User: The target is the LEA14-like desiccation related protein from Actinoplanes.

Target sequence: MRRDLRFVKAPRWLLAGVTAVVCAWVAVGSRTEGVGSEEVSQHSALTFDVSSTPVKDLYPGARKRTKLTVTNPYPFPIEVRSLEARLASTSKRSCRVIAANLQVGQHLGKLPLTVPAGKKKAAGEFELRMPNSVADDCQRTTFRLRITASARKAGR

Starting nanobody: QVQLQESGGGLVQAGGSLRLSCAASGNILRIFKTGWYRQAPGKERELVASIYFYGLTDYADSVKGRFTISRDNAKNTVYLQMNSLKPEDTAVYYCAAKLLGRGSDTTGTTDFMDYWGQGTQVTVSS

In silico complex, binder last:
């Protein structure tokens, strides 16, 4: 039995009659899928795309930035509120996906970011650092990021 | 839960045309985006074109003006019309689908497609 519900508050004119009994029945009887309609409309997941430029030509001690683009395929604007990145893969198997080979910094850019309906928009950057301890096989490797972004439907 | 079947590949001379088809079956109402990717020998797989369920399309710069992605909702099929083909277009072409996110929170991700077809070879001879 699902219980992802919100309590329905009794109207003021109901309080005059049977407040305690009505509240008990409302708490039990109104835990319905109907509360989900507000939660679904306000908190429904939206899927959108983030892309980043591949990072090439890193060398020990280098710092480079990868540029981000958000694609909003919806007919309404979205507001991106957070972006996080991690190293996902490299172009060489011998270059392992570990912090000793490449470190991903925090997001650089203004948030929140509004992306208009049906548009792409630049979404800042991540700084990448190749530590001096990097494996030799990681030089001349293309590094790819997995970026996770959170957003909501923008106003209106 | 989604199956993708490509067809329409083959051998064609430079300057020629091919039309690839990607038929989708299963839980297709949850498809957010369908894309065509290609991988040439010795190269990384790259996005060629994509179409979102609201109809927005996107193309790699190398194919803009020559390739067109489209969708027939009645047949649950996505097409890639490839015109003015060049030898550099030679690759295995893959159809891929990304599903709508699950749960109550909104997320965007990169470089993630949920389902892939087995691929169809396109060879462009000079």
């Amino acid at each position: 039995m699902r219980r992802d519900l919100r309590f329905v508050k009794a109207p003021r004119w109901l309080l005059a009659g049977v407040t305690a009994v009505v509240c008990a029945w409302v708490a039990v009887g109104s835990r319905t899928e109907g509360v989900g309609s507000e939660e679904v409309s306000q908190h429904s997941a939206l899927t959108f795309d983030v892309s980043s430029t591949p990072v090439k030509d890193l060398y020990p001690g280098a710092r480079k930035r990868t540029k981000l683009t958000v694609t909003n395929p919806y007919p309404f604007p979205i507001e991106v509120r957070s972006l996080e990145a991690r190293l996902a893969s490299t172009s060489k198997r011998s270059c392992r996906v570990i912090a000793a080979n490449l470190q991903v910094g925090q997001h650089l850019g203004k948030l929140p970011l509004t992306v208009p309906a049906g548009k792409k928009k630049a979404a800042g950057e991540f700084e990448l650092r190749m530590p001096n301890s990097v494996a030799d096989d990681c030089q001349r490797t293309t590094f790819r990021l997995r970026i996770t972004a959170s957003a909501r439907k923008a106003g209106r | 839960q989604v199956q993708l079947q490509e067809s329409g590949g083959g051998l064609v001379q430079a300057g020629g045309s091919l039309r690839l088809s990607c038929a989708a079956s299963g839980n297709i109402l949850r498809i957010f985006k369908t894309g065509w990717y290609r991988q040439a020998p010795g190269k990384e797989r790259e996005l060629v074109a994509s179409i979102y369920f609201y109809g927005l399309t996107d193309y790699a710069d190398s194919v803009k003006g020559r390739f067109t992605i489209s969708r027939d909702n009645a047949k649950n099929t996505v097409y890639l019309q490839m015109n003015s083909l060049k030898p550099e277009d030679t690759a295995v072409y893959y159809c891929a689908a990304k599903l709508l996110g699950r749960g109550s929170d909104t997320t965007g991700t990169t470089d993630f497609m949920d389902y892939w077809g087995q691929g169809t070879q396109v060879t462009v001879s000079s």

Advisor: Every structure and binding effect here is computed, not measured.

User: Gain, loss or no change from swapping the binder's Phe32 to Thr and Thr106 to Arg?

Advisor: A large predicted loss. Phe32 in CDR1 originally rests against target Thr47, Phe48, Pro73 and Tyr74, while Thr106 in CDR3 hydrogen-bonds to the target's backbone. The mutant cannot be placed reliably. Losing the ring or adding a bulky charge could each be responsible.

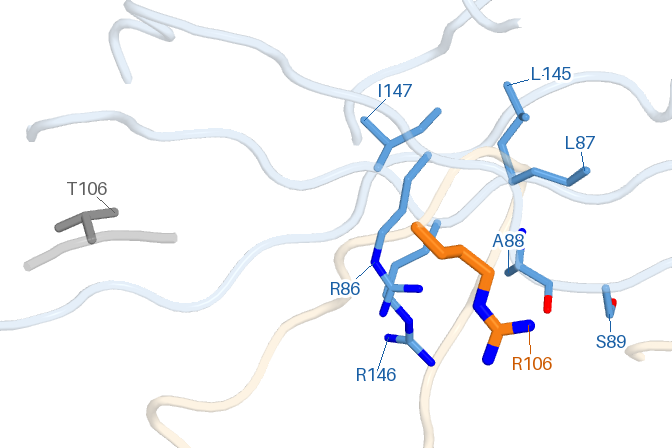
Binder Thr106 to Arg, overlaid on the earlier pose, with the old side chain gray, the new one orange and target residues, including Arg86 and Arg146, blue. Dashes in these pictures mark polar contacts in a single prediction; a bond that most other predictions lack is treated as absent in the text.

User: If Tyr54 went to Ser and Gly101 to Ala, would binding suffer?

Advisor: No, predicted binding improves, making this the running best. In CDR2, Ser54 trades tyrosine's packing against target Tyr74 and Pro75 for contact with Pro73 and a hydrogen bond to its backbone. Binder Phe53 also reaches that proline, and Ala101 keeps the backbone bond to target Thr47. The smaller serine may let CDR2 settle closer, though neither swap is tested alone.

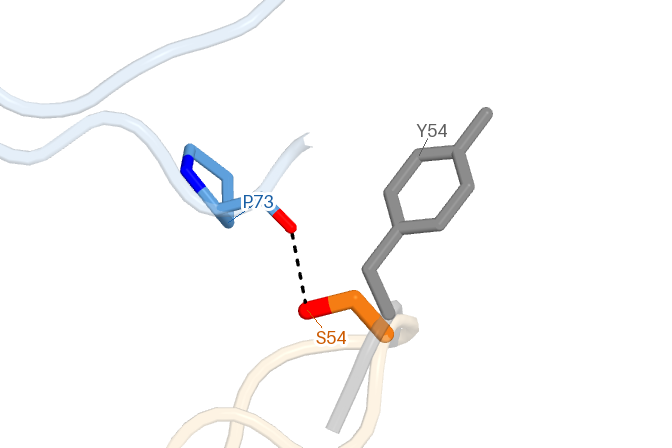
Binder Tyr54 to Ser beside target Pro73.

User: How does Lys33 to Arg with Asp105 to Gln stack up against the running best?

Advisor: Roughly level in predicted binding, so neither is kept. Arginine preserves lysine's positive charge and its salt bridge to target Asp49. Position 105 goes from no stable contact to merely brushing target Leu46.

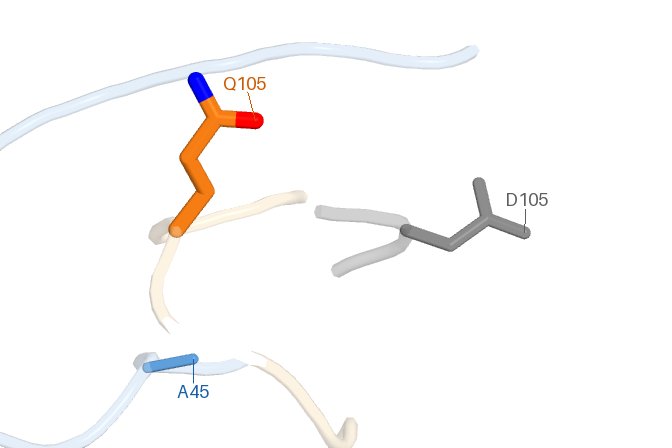
Binder Asp105 to Gln, shown with target Ala45.

User: Do Phe32 to Leu, Thr110 to Val and Phe112 to Leu improve recognition of the target?

Advisor: No, predicted recognition worsens sharply, and no dependable binding arrangement emerges. Thr110 and Phe112 only graze the target in the running best, whereas Phe32 lies against its Thr47, Phe48, Asp49 and Pro73. That makes the lost ring at 32 a plausible but unproven cause.

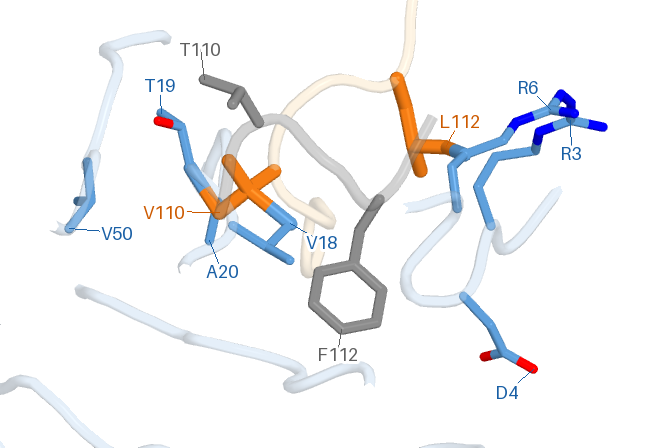
Binder Thr110 to Val and Phe112 to Leu, with target residues including Arg6 and Val50.

User: Gain, loss or no change from Tyr52 to Glu and Ala101 to Glu?

Advisor: A large predicted loss, with the binder's placement uncertain. Tyr52 normally hydrogen-bonds to target Asp49 and lies against Thr71 and Pro73, while Ala101's backbone bonds to target Thr47. Added negative charge may be repelled by Asp49.

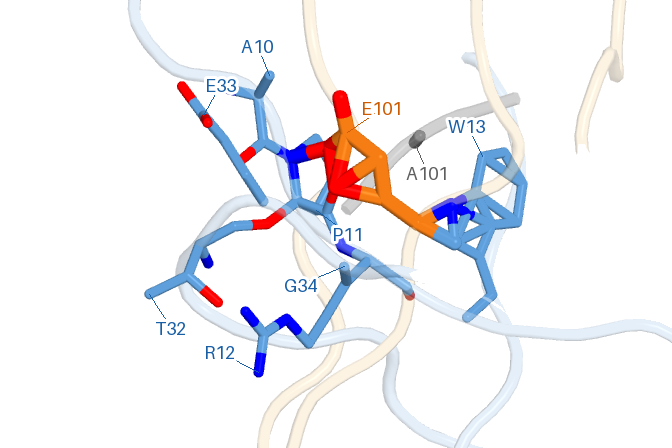
Binder Ala101 to Glu, with target residues including Arg12 and Trp13.

User: Would binding suffer with Leu100 to Phe, Thr109 to Asp and Phe112 to Tyr?

Advisor: No, it is expected to improve, and all three join the running best. Position 109 goes from skimming target Val50 to a salt bridge with Arg146, and binder Thr110 gains a backbone bond to Val50. Positions 100 and 112 touch only lightly before and after, so the new polar contacts seem the likelier explanation.

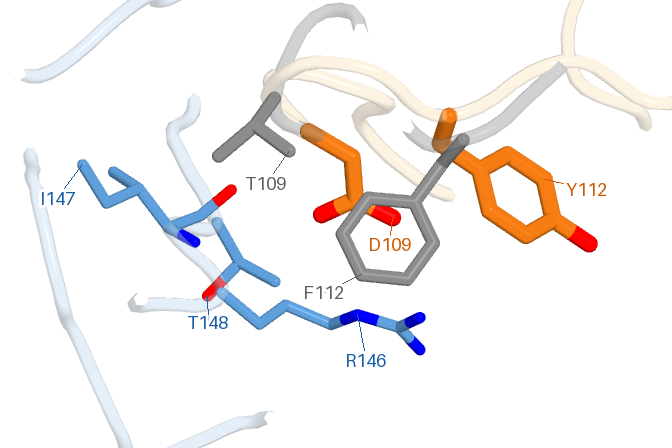
Binder Thr109 to Asp and Phe112 to Tyr, with target Arg146, Ile147 and Thr148.

User: How does Tyr52 to Lys with Leu99 to Asp compare with the running best?

Advisor: Far behind, with no reliable complex predicted. Leu99 has only a glancing contact with target Thr47 to lose. Lysine could in principle pair with target Asp49, but it lacks tyrosine's flat surface for Thr71 and Pro73, which may matter more.

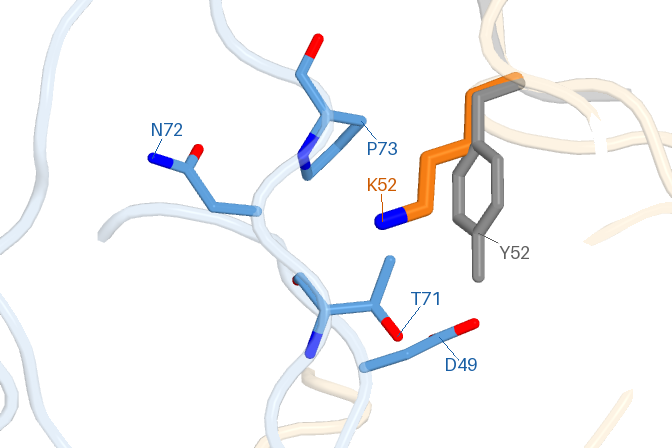
Binder Tyr52 to Lys, overlaid near target Asp49, Thr71 and Pro73.

User: Do Phe53 to Ile and Leu56 to Asn confer better recognition?

Advisor: No, modelled recognition is much worse, and the mutant finds no convincing position. In the running best, both residues flank target Pro73, with Phe53 also meeting target Tyr74 and Leu56 meeting target Gly118. Removing a ring and adding a polar amide probably spoils this hydrophobic cover.

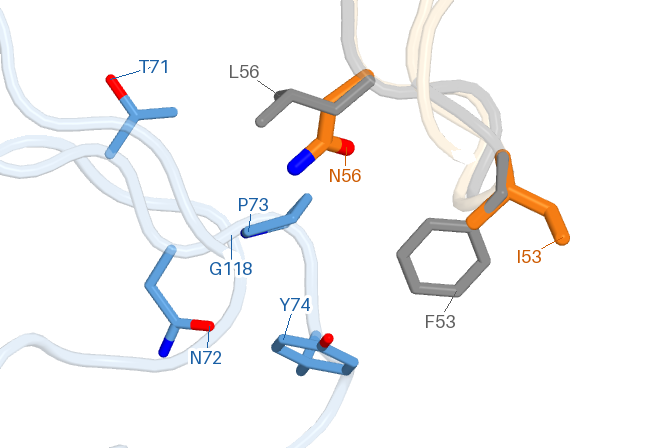
Binder Phe53 to Ile and Leu56 to Asn, overlaid near target Pro73, Tyr74 and Gly118.

User: Gain, loss or no change from Tyr52 to His, Gly103 to Ala and Thr107 to Arg?

Advisor: A predicted loss. His52 keeps the hydrogen bond to target Asp49 and contact with Pro73, but no longer packs against Asp49 or Thr71, perhaps because its ring is smaller. Position 103 loses a faint contact, 107 remains marginal, and binder Thr110 loses its backbone bond to target Val50.

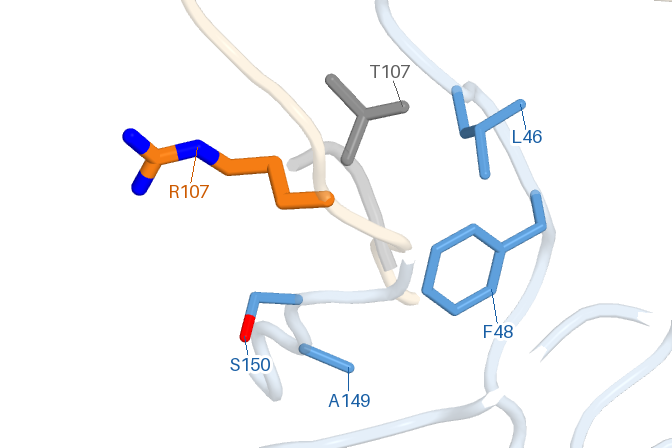
Binder Thr107 to Arg, with target Leu46, Phe48 and Ala149.

User: If Phe32 went to Met, Lys98 to Thr and Leu99 to Ile, would binding suffer?

Advisor: Yes, predicted binding suffers badly, leaving no trustworthy pose. Threonine cannot reproduce Lys98's salt bridge to target Asp49, and methionine replaces the ring lying against target Thr47, Phe48 and Pro73. Either probably matters more than altering the scarcely engaged Leu99.

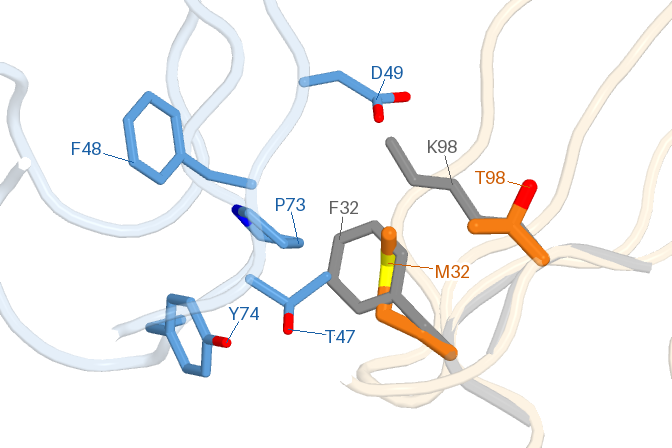
Binder Phe32 to Met and Lys98 to Thr, overlaid near target Phe48, Asp49 and Pro73.

User: Where does Lys33 to Tyr with Ala101 to Thr stand against the running best?

Advisor: Far behind in predicted binding. Tyr33 makes no lasting contact, and target Asp49 loses its salt bridges to both binder Lys33 and Lys98. Thr101 gives up the backbone bond to target Thr47 for glancing contacts. Since the Arg33 mutant holds level, positive charge there appears valuable.

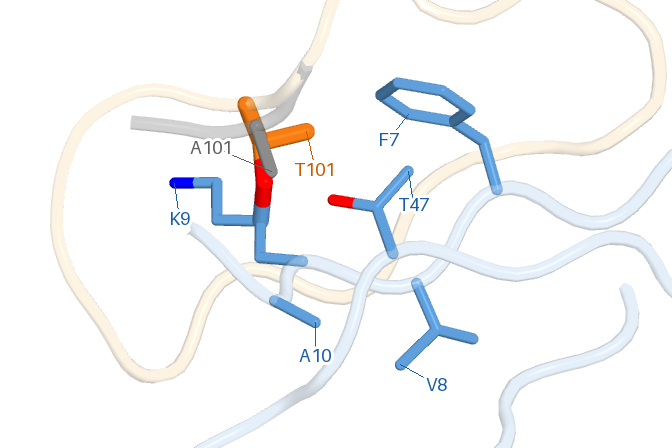
Binder Ala101 to Thr, with target Phe7, Ala10 and Thr47.

User: Do Ser54 to Asn and Thr106 to Val improve recognition?

Advisor: No, computed recognition worsens. Asn54 still bonds to target Pro73's backbone, and Val106 still meets target Phe48. CDR3 exchanges Thr110's backbone bond to target Val50 for one from Gly108 to target Ile147. These contacts do not clearly explain the decline.

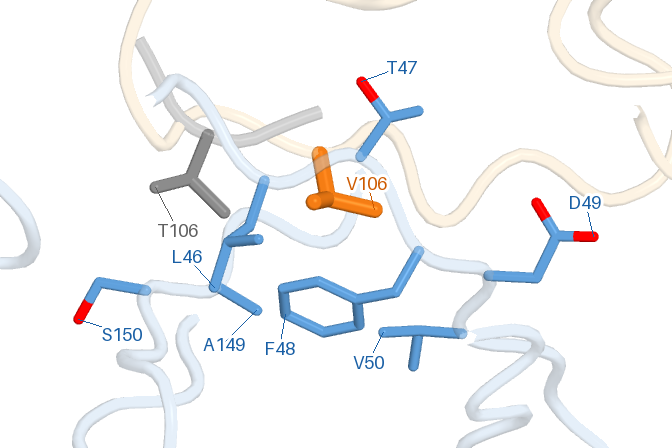
Binder Thr106 to Val, with target Phe48, Val50 and Ala149.

User: Gain, loss or no change from Tyr52 to Phe and Ser54 to Asp?

Advisor: A large predicted loss. Phe52 retains the packing but has no hydroxyl to bond with target Asp49. Asp54 touches target Pro73 but cannot donate serine's hydrogen bond, and the backbone bond to target Val50 also goes. Packing alone seems insufficient, though the swaps' effects cannot be separated.

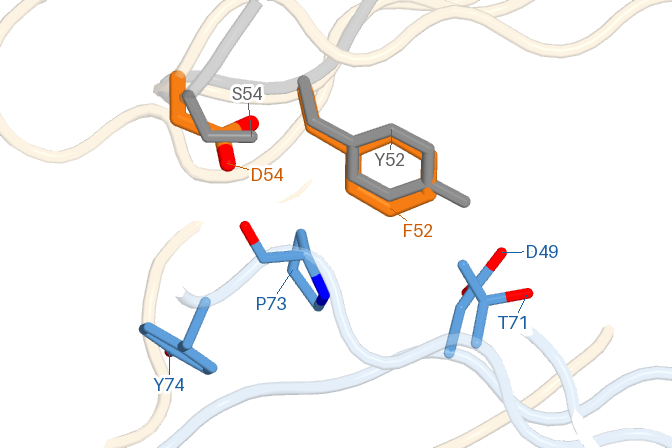
Binder Tyr52 to Phe and Ser54 to Asp, with target Asp49, Thr71 and Pro73.

User: Would Phe32 to Met and Ser54 to Ile hurt binding?

Advisor: Yes, severely, in the prediction. Met32 loses contact with target Phe48, and Ile54 replaces the hydrogen bond to Pro73 with nonpolar contact. Binder Phe53 slips off target Tyr74, and Leu56 off Pro73. New contacts, including a salt bridge from binder Asp111 to target Arg144, apparently cannot compensate.

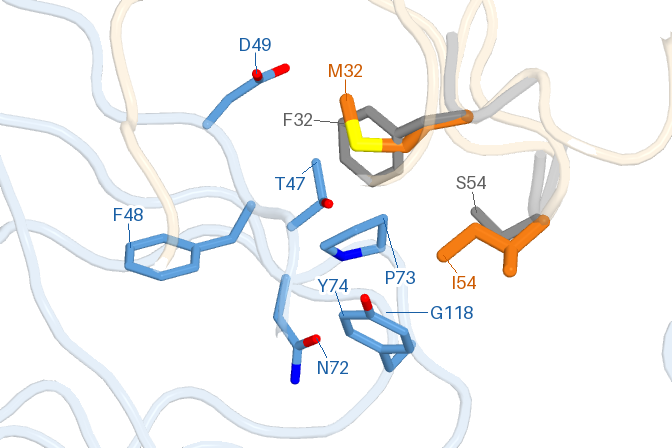
Binder Phe32 to Met and Ser54 to Ile, with target Phe48, Pro73 and Gly118.

User: How does Asp58 to Ser with Gly103 to Arg stack up?

Advisor: Roughly level in predicted binding, so the running best stays. The salt bridge to target Lys120 becomes a hydrogen bond, and position 103 loses its light touch on target Ala45. The backbone bond to target Val50 disappears here too, suggesting that its loss alone does not explain the earlier declines.

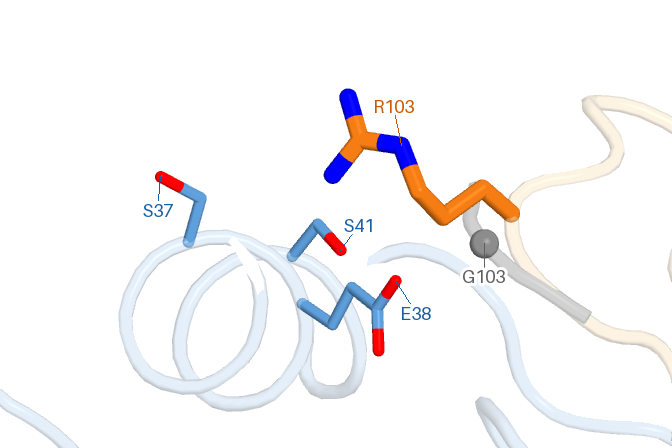
Binder Gly103 to Arg, with target Ser37, Glu38 and Ser41.

User: Do Thr107 to Gly and Thr110 to Ala confer improved recognition?

Advisor: Yes, predicted recognition improves, giving a new running best. Position 107, previously in loose contact, now bonds backbone to backbone with target Ala149, as does binder Gly108 with target Phe48 and Val50. Ala110 keeps its bond to Val50 and nestles against target Asp49 and Ser51. Smaller side chains may let CDR3 lie closer along these strands, outweighing the loss of Asp109's salt bridge to target Arg146.

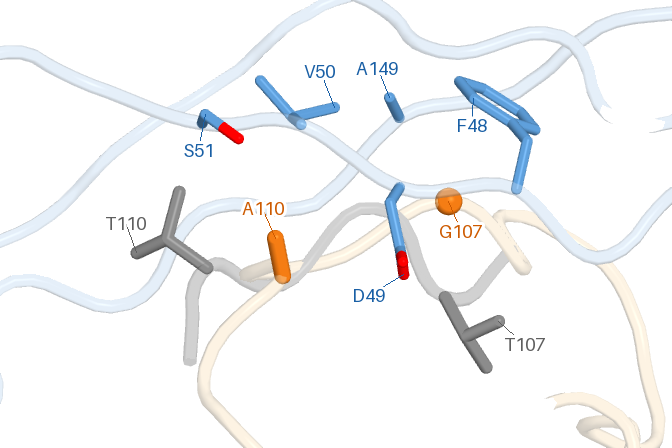
Binder Thr107 to Gly and Thr110 to Ala, with target Phe48, Val50 and Ala149.

User: Which design is best overall?

Advisor: That mutant, whose predicted binding is far better than the starting nanobody's, with a confidently modelled interface. It carries Tyr54 to Ser, Leu100 to Phe, Gly101 to Ala, Thr107 to Gly, Thr109 to Asp, Thr110 to Ala and Phe112 to Tyr.

Final sequence: QVQLQESGGGLVQAGGSLRLSCAASGNILRIFKTGWYRQAPGKERELVASIYFSGLTDYADSVKGRFTISRDNAKNTVYLQMNSLKPEDTAVYYCAAKLFARGSDTGGDADYMDYWGQGTQVTVSS

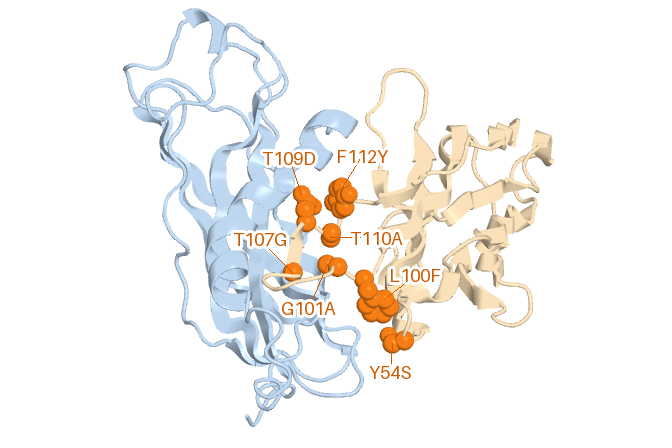
The final complex, with the target pale blue, the binder pale orange and side chains that differ from the start as orange spheres.

User: What does this target want from a binder?

Advisor: The predictions favor surrounding target Asp49 with positive side chains at binder positions 33 and 98, plus Tyr52's ring and hydroxyl. Around target Phe48, Pro73 and Tyr74, they favor aromatic rings at 32 and 53, a hydrophobic residue at 56 and a small hydrogen-bond donor at 54. In CDR3, they favor small residues at 107, 108 and 110, whose backbone pairs with the target's strands.

Binder positions 58, 103 and 105 appear more tolerant. Because the swaps come in groups, individual preferences remain inferences, but the predictions argue against replacing Phe32 or Tyr52, removing positive charge near target Asp49, or thinning the hydrophobic cover over target Pro73.